The target is the beta subunit of an aromatic-ring-hydroxylating dioxygenase from Frankiaceae.

Target sequence: MTAGEVGLADQFAIHMTLARYCHRCDDADFEGLVALFTADAVFTYGNRSAHGSAELLAFFRDTQSRPEQRGKHLTVNEVYEPDGDRGDRVLAASDFVFLRFASGRLVPAIAGRYHDQFVRVDGEWRIARREVLTLEAFG

Starting nanobody, numbered sequentially along its chain: EVQLVESGGGVVQPGGSLRLSCVASRIDLGYRWMAWYRQTPGNQRDWLATIYRDGDASYADSVKGRFTVSRDNAKNTVYLQMNSLRPEDTALYYCRDFLQSYWGQGTLVTVSS

Computed backbone of the complex, before any changes:
Amino acid sequence: MTAGEVGLADQFAIHMTLARYCHRCDDADFEGLVALFTADAVFTYGNRSAHGSAELLAFFRDTQSRPEQRGKHLTVNEVYEPDGDRGDRVLAASDFVFLRFASGRLVPAIAGRYHDQFVRVDGEWRIARREVLTLEAFG
Amino acid sequence: EVQLVESGGGVVQPGGSLRLSCVASRIDLGYRWMAWYRQTPGNQRDWLATIYRDGDASYADSVKGRFTVSRDNAKNTVYLQMNSLRPEDTALYYCRDFLQSYWGQGTLVTVSS
Repeated sequence: MTAGEVGLADQFAIHMTLARYCHRCDDADFEGLVALFTADAVFTYGNRSAHGSAELLAFFRDTQSRPEQRGKHLTVNEVYEPDGDRGDRVLAASDFVFLRFASGRLVPAIAGRYHDQFVRVDGEWRIARREVLTLEAFG
Repeated sequence: EVQLVESGGGVVQPGGSLRLSCVASRIDLGYRWMAWYRQTPGNQRDWLATIYRDGDASYADSVKGRFTVSRDNAKNTVYLQMNSLRPEDTALYYCRDFLQSYWGQGTLVTVSS
């Protein structure tokens, strides 16, 4: 592995964290979801922000608790780049689609991109920053 | 074509200051996380700082407290304010969006008496 690339083991571990985010969010496991973040993490969605574990938990409970708010998150098309020079931070961009179950069908409700900063904490990759960049509706 | 153009380099004495600029064409830096790097001949590029969309920033230990990265989205520009410059800060300086696959020409900073 070169100094200017994210190693394959780290890419896979980050990929797994991205997948766990989708599962925990969809399953309304909000404490488990927040555990994927650092304690001082910053989460941004449009003009809303959540800073730190307590605000993150409140945000996820506010936005994902009711059955009509739940669905299926898919995260794909991941790109990873080093952040810094110590191998302990990674910037990621990925695409997402949120599918909602409505009237017996899965429908795409939201699509967009995540910009993430991952940091290594106690041997695990956690999300220190997540910016959700939604696409405008296409009709 | 997308271009990031670095400028503001020059010759300064030790302890001096410079402000570098990174101006983008054909992309909106307001949606980008941007980083500064520097390179001396024969060496790899060293990461210096990253600025996130919200204006918060991370710094390499070698520049923390001396360099400040900032952004002005109205001017589509990212800045690197360099204070307390030392001879070891002499290098070509580059800016880059983390999704970008290429490097610009950079701007030369020379710190010497």

All structures here were modeled, and every effect on binding is a prediction drawn from them rather than a measurement.

## Tyr31 and Arg96

With tyrosine 31 changed to isoleucine and arginine 96 to aspartate, the nanobody was a weaker predicted binder than the starting design. Tyr31 in CDR1 had only grazed the target's His115, but Arg96 in CDR3 had formed a salt bridge with its Glu81. The variant could not be placed reliably, perhaps because aspartate turned that attraction into repulsion.

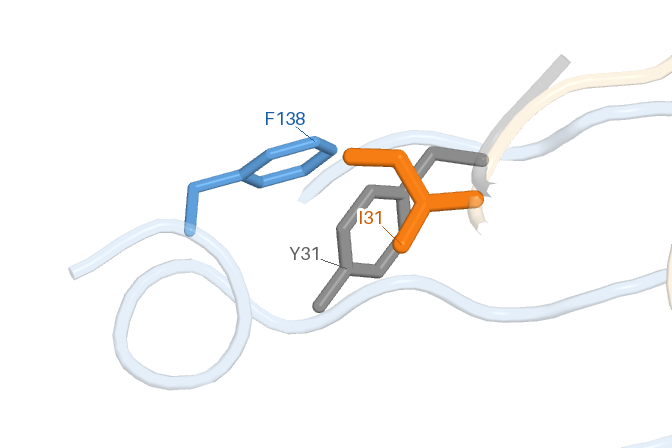
Tyrosine 31 to isoleucine, shown with target Phe138 (old side chain gray, new one orange, target residues blue). Only one of the repeated predictions is pictured each time, with dashes for its possible hydrogen bonds; the text counts only contacts that most of the models share.

## Tyr52, Asp56 and Ser58

Changing tyrosine 52 to glutamate, aspartate 56 to glutamate and serine 58 to asparagine, all in CDR2, probably decreased affinity. Tyr52 had hydrogen-bonded to the target's Asp83 and Gln117 and leaned on its Arg129, which also paired with the binder's Asp56. Ser58 had made little contact. No dependable pose emerged, and losing the tyrosine's ring and hydroxyl was one plausible cause.

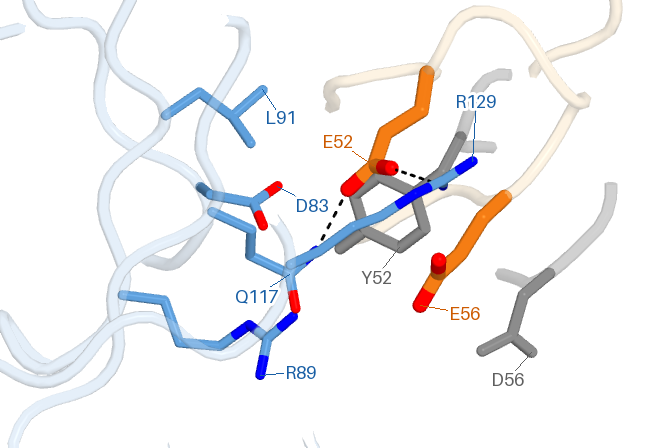
Tyrosine 52 and aspartate 56 to glutamate, with target Asp83, Gln117 and Arg129.

## Tyr31, Tyr52 and Arg96

Switching tyrosine 31 to asparagine, tyrosine 52 to threonine and arginine 96 to asparagine was expected to lower affinity sharply. The binding geometry became uncertain. The shorter side chains probably could not maintain Tyr52's hydrogen bonds or Arg96's link to the target's Glu81.

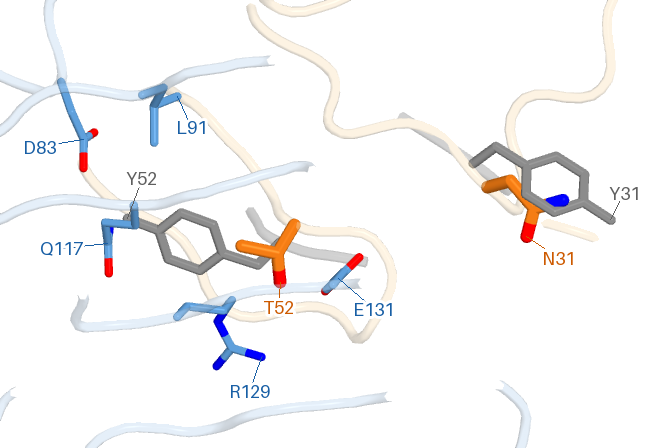
Tyrosine 52 to threonine and tyrosine 31 to asparagine, with target Asp83, Gln117 and Arg129.

## Tyr52 and Asp54

When tyrosine 52 went to valine and aspartate 54 to tyrosine, predicted binding weakened. Valine has no hydroxyl for the target's Asp83 and Gln117, and tyrosine cannot reproduce Asp54's salt bridge with its Arg129. Without a trustworthy pose, either loss could have mattered.

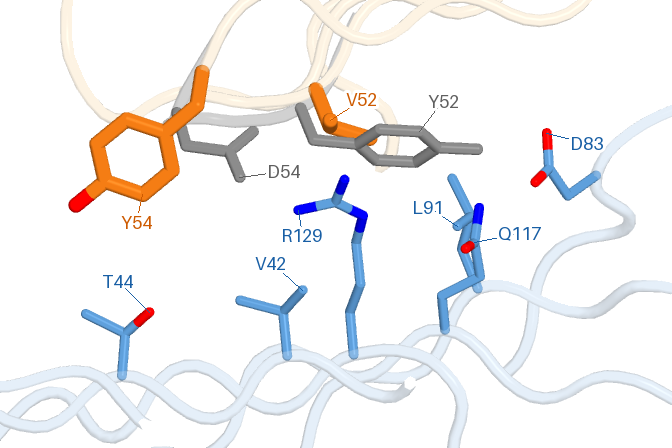
Tyrosine 52 to valine and aspartate 54 to tyrosine, with target Val42, Asp83, Gln117 and Arg129.

## Asp54 and Phe98

Taking aspartate 54 to glutamate and phenylalanine 98 to aspartate made modeled binding stronger, and this variant became the incumbent. The contacts did not readily explain it. Glu54 lost the salt bridge to the target's Arg129, and Asp98 kept only Leu91 from the broad target patch that Phe98 had covered.

Elsewhere, the binder's Tyr31 backbone gained a hydrogen bond to target His115 and Leu99 reached target Leu91, while Thr50 lost its hydrogen bond to target Asp83.

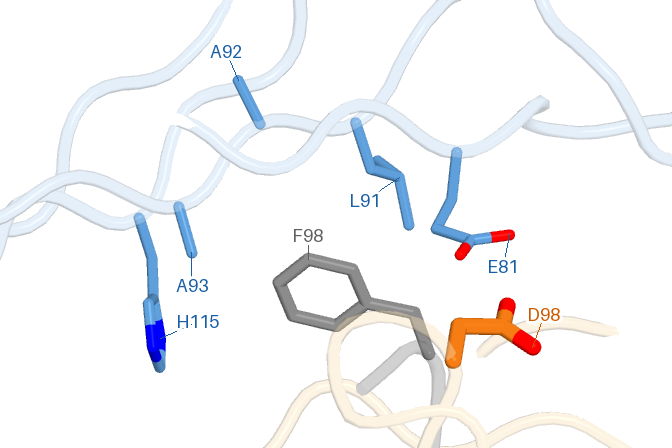
Phenylalanine 98 to aspartate, with target Glu81, Leu91, Ala92, Ala93 and His115.

## Tyr52 and Asp98

The variant changing tyrosine 52 to arginine and aspartate 98 to serine was a weaker predicted binder than the incumbent. Arg52 gave up the hydrogen bonds to the target's Asp83 and Gln117 and brought a positive charge beside its Arg129, a likely source of repulsion. Ser98 only brushed the target, and the framework's Asp61 lost its salt bridge with target Arg86.

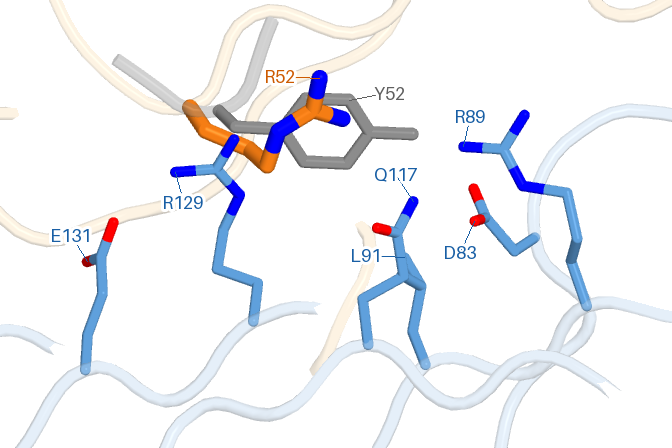
Tyrosine 52 to arginine, with target Asp83, Gln117 and Arg129.

## Ser58 and Leu99

With serine 58 changed to glutamate and leucine 99 to phenylalanine, affinity probably fell a long way. Locally, both looked reasonable: Glu58 formed a salt bridge with the target's Arg89, and Phe99 kept leucine's contacts while adding target Asp116. But the pose shifted, Tyr52 lost its hydrogen bond to target Asp83, and the framework's Asp46 came close to the like-charged target Asp85. These costs apparently outweighed the new contacts.

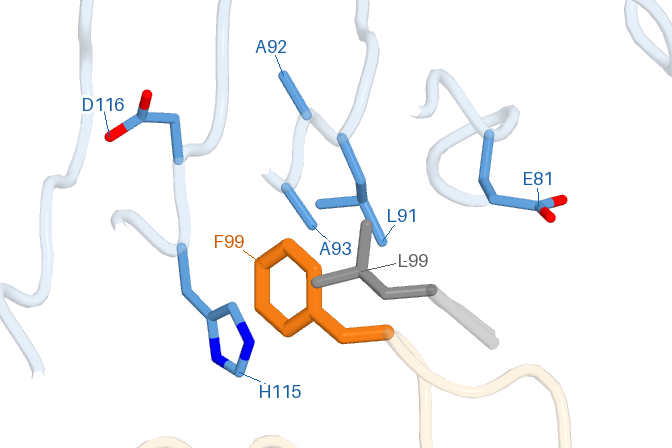
Leucine 99 to phenylalanine, with target Leu91, Ala92, Ala93, His115 and Asp116.

## Asp56 and Leu99

Changing aspartate 56 to serine and leucine 99 to alanine was expected to lower affinity greatly. No reliable complex was obtained. Serine removed the charge that had paired with the target's Arg129, and alanine was probably too small to cover its Leu91, Ala92, Ala93 and His115.

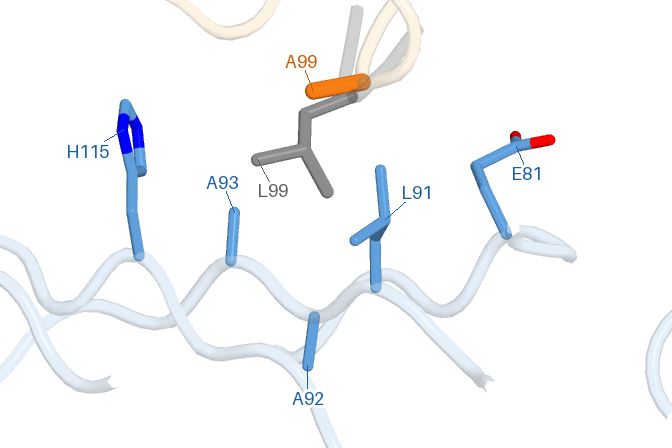
Leucine 99 to alanine, laid onto the incumbent's pose, with target Leu91, Ala92, Ala93 and His115.

## Arg53, Asp98 and Leu99

When arginine 53 went to proline, aspartate 98 to phenylalanine and leucine 99 to phenylalanine, predicted binding improved, giving a new incumbent. Pro53 gave up a salt bridge with the target's Glu131. The restored Phe98 lay against target Glu81 and Leu91, Phe99 covered leucine's old patch, and Thr50 regained its hydrogen bond to target Asp83.

The paired rings may have suited this largely nonpolar stretch of strand, though no replacement was tested alone. Phe99's success in this company suggested that the earlier shifted pose owed more to Glu58 or to context.

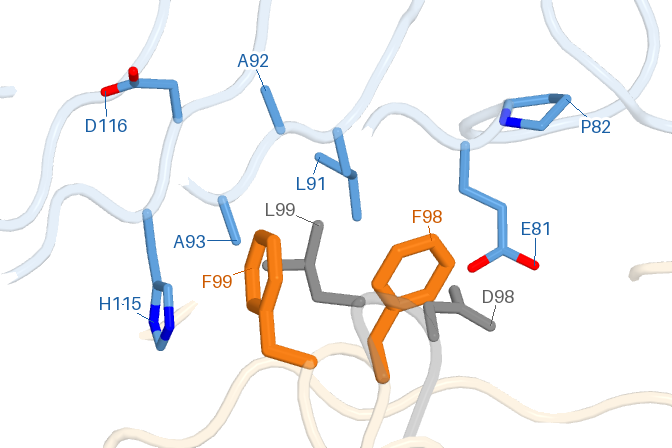
Leucine 99 and aspartate 98 to phenylalanine, with target Glu81, Leu91, Ala93 and His115.

## Thr50 and Tyr52

Replacing threonine 50 with isoleucine and tyrosine 52 with glutamine made modeled binding much weaker and left the pose unresolved. Both original hydroxyls had hydrogen-bonded to the target's Asp83. Isoleucine cannot do that, and glutamine, though polar, lacks the ring that had rested against target Gln117 and Arg129.

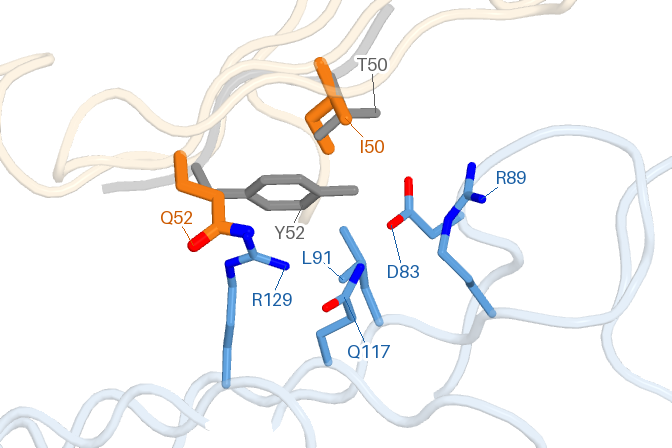
Tyrosine 52 to glutamine and threonine 50 to isoleucine, laid onto the incumbent's pose, with target Asp83, Gln117 and Arg129.

## Glu54 and Arg96

The variant taking glutamate 54 to glutamine and arginine 96 to tyrosine was a stronger predicted binder and became the incumbent. Both replacements traded salt bridges for hydrogen bonds, Gln54 with the target's Arg129 and Tyr96 with its Glu81. Gln54 also stayed against target Val42.

Tyr96 additionally reached the target's N-terminus, resting on Thr2 and Ala3 and hydrogen-bonding to the Ala3 backbone. The framework's Tyr37 and Trp103 joined it against Ala3, and Trp103 bonded to the backbone of target Met1. This wider interface plausibly explained the gain.

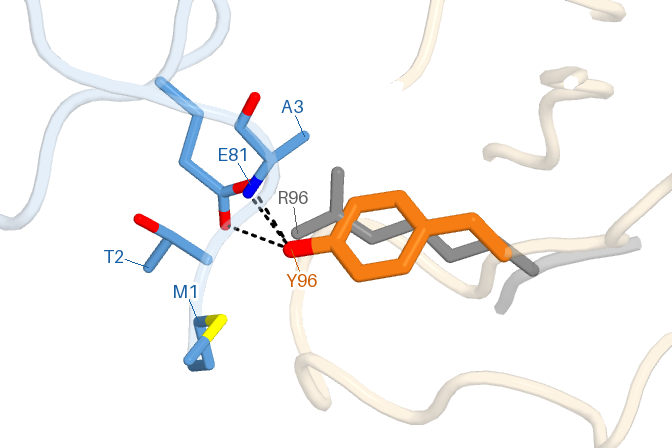
Arginine 96 to tyrosine, with target Met1, Thr2, Ala3 and Glu81.

## Trp33, Thr50 and Tyr96

With tryptophan 33 changed to leucine, threonine 50 to isoleucine and tyrosine 96 to serine, affinity probably dropped steeply. Trp33 in CDR1 had spanned the target's Leu91, His115, Asp116, Gln117 and Arg129 and hydrogen-bonded to its Glu131. The variant had no credible pose, perhaps because it gave up that ring, Thr50's hydroxyl and Tyr96's reach all at once.

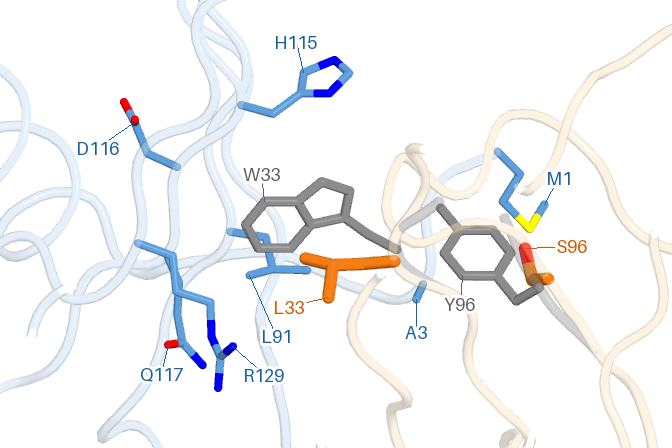
Tryptophan 33 to leucine and tyrosine 96 to serine, laid onto the incumbent's pose, with target Ala3, Leu91, His115 and Arg129.

## Trp33 and Thr50

Changing tryptophan 33 to glycine and threonine 50 to asparagine was expected to lower affinity substantially. Asn50 preserved the hydrogen bond to the target's Asp83, whereas Gly33 made no lasting contact, and Tyr52, Phe98 and Phe99 each lost some of their packing. The missing tryptophan was therefore the likelier cause.

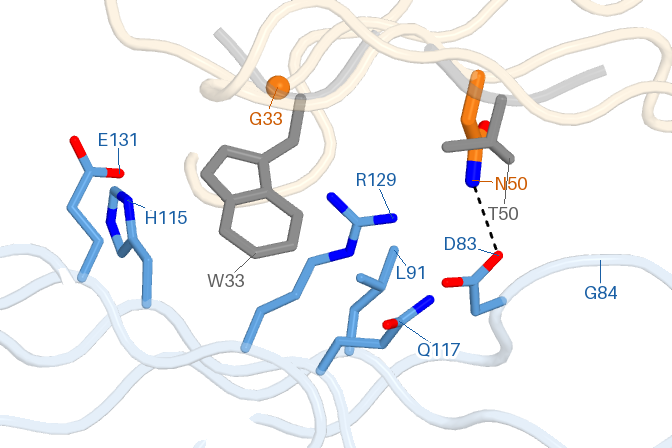
Tryptophan 33 to glycine and threonine 50 to asparagine, with target Asp83, Leu91, His115 and Glu131.

## Tyr96 and Ser101

When tyrosine 96 and serine 101 each went to threonine, predicted binding weakened greatly. Neither threonine held on to the target, and Tyr37 and Trp103 also let go of its N-terminus. Ser101 had only skimmed that region, so Tyr96's long aromatic side chain had probably been organizing the patch.

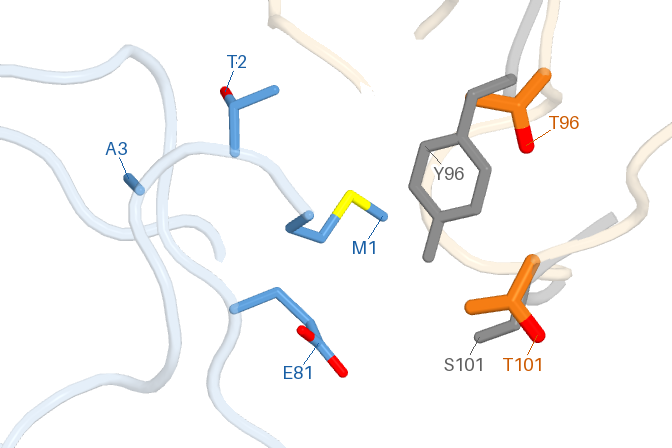
Tyrosine 96 and serine 101 to threonine, with target Met1, Thr2, Ala3 and Glu81.

## Asp56 and Phe99

Switching aspartate 56 to tyrosine and phenylalanine 99 to proline made modeled binding far weaker, with no convincing placement on the target. Tyrosine could not form the salt bridge to target Arg129. Proline removed the ring over target Leu91 and His115 and may also have distorted CDR3.

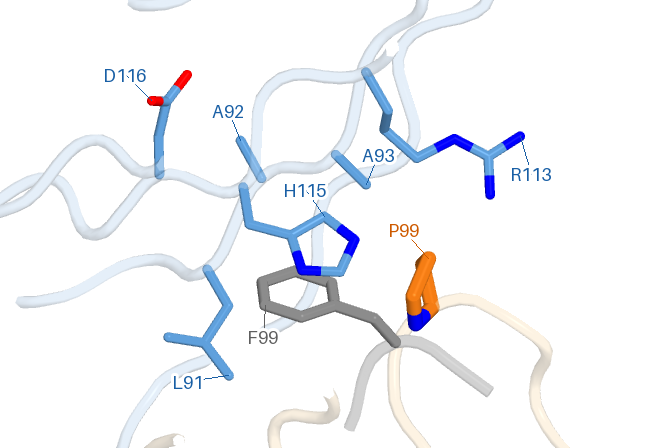
Phenylalanine 99 to proline, with target Leu91, Ala92, Ala93 and His115.

## Phe98 and Phe99

The variant changing phenylalanine 98 to leucine and phenylalanine 99 to glycine was a much weaker predicted binder. Leu98 still touched the target's Leu91, but Gly99 left phenylalanine's patch nearly bare, and Trp33 lost contact with target His115. Since even aspartate had been tolerated at 98, the loss of bulk at 99 probably mattered more.

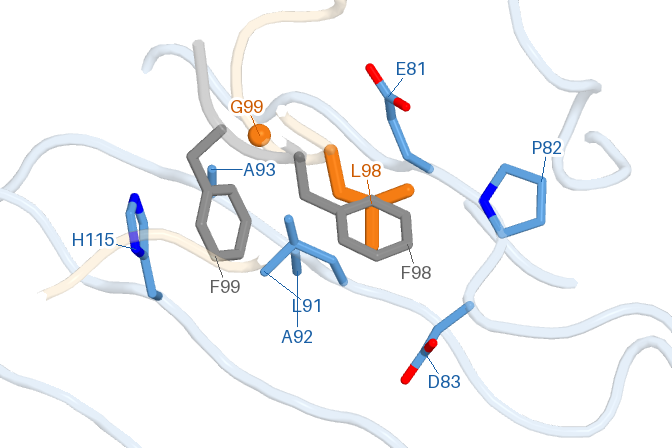
Phenylalanine 98 to leucine and phenylalanine 99 to glycine, with target Glu81, Leu91, Ala93 and His115.

## What this target wants

The best design was the incumbent carrying Pro53, Gln54, Tyr96 and Phe99, with the original Phe98 restored. It had a confidently modeled interface and far better predicted binding than the start.

Final sequence: EVQLVESGGGVVQPGGSLRLSCVASRIDLGYRWMAWYRQTPGNQRDWLATIYPQGDASYADSVKGRFTVSRDNAKNTVYLQMNSLRPEDTALYYCYDFFQSYWGQGTLVTVSS

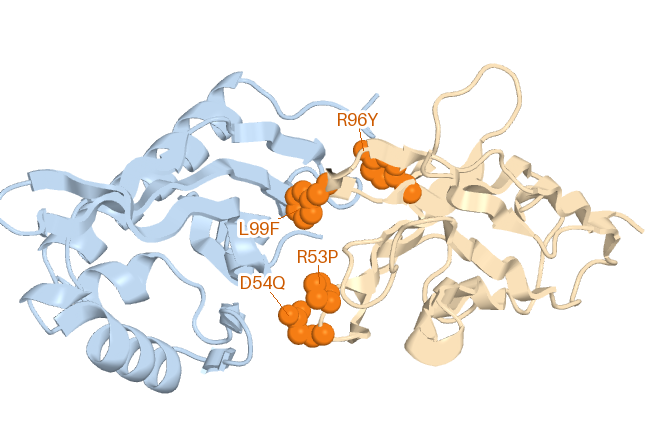
The final complex, with the target pale blue, the binder pale orange and side chains differing from the start as orange spheres.

Because replacements always came in groups, each position's preference remained an inference. The predictions favored large rings at the core: binder Trp33 across the target strand from His115 to Gln117, and phenylalanine, or at least leucine, at 99 over target Leu91 to Ala93. They favored tyrosines where packing and hydrogen bonding met, at 52 for target Asp83 and Gln117, and at 96 for target Glu81 and the N-terminus, supported by the framework's Tyr37 and Trp103.

Around this core, the models kept a hydrogen-bond donor at binder position 50 for target Asp83, Asp56 against target Arg129, and Asp61 against target Arg86. Positions 53, 54 and 98 were more forgiving, and the starting salt bridges from 53, 54 and 96 proved dispensable. The predictions argued against small side chains at 33, 96 and 99, against replacing Tyr52 or Asp56, against positive charge beside target Arg129, and against adding a salt bridge at the price of a shifted pose.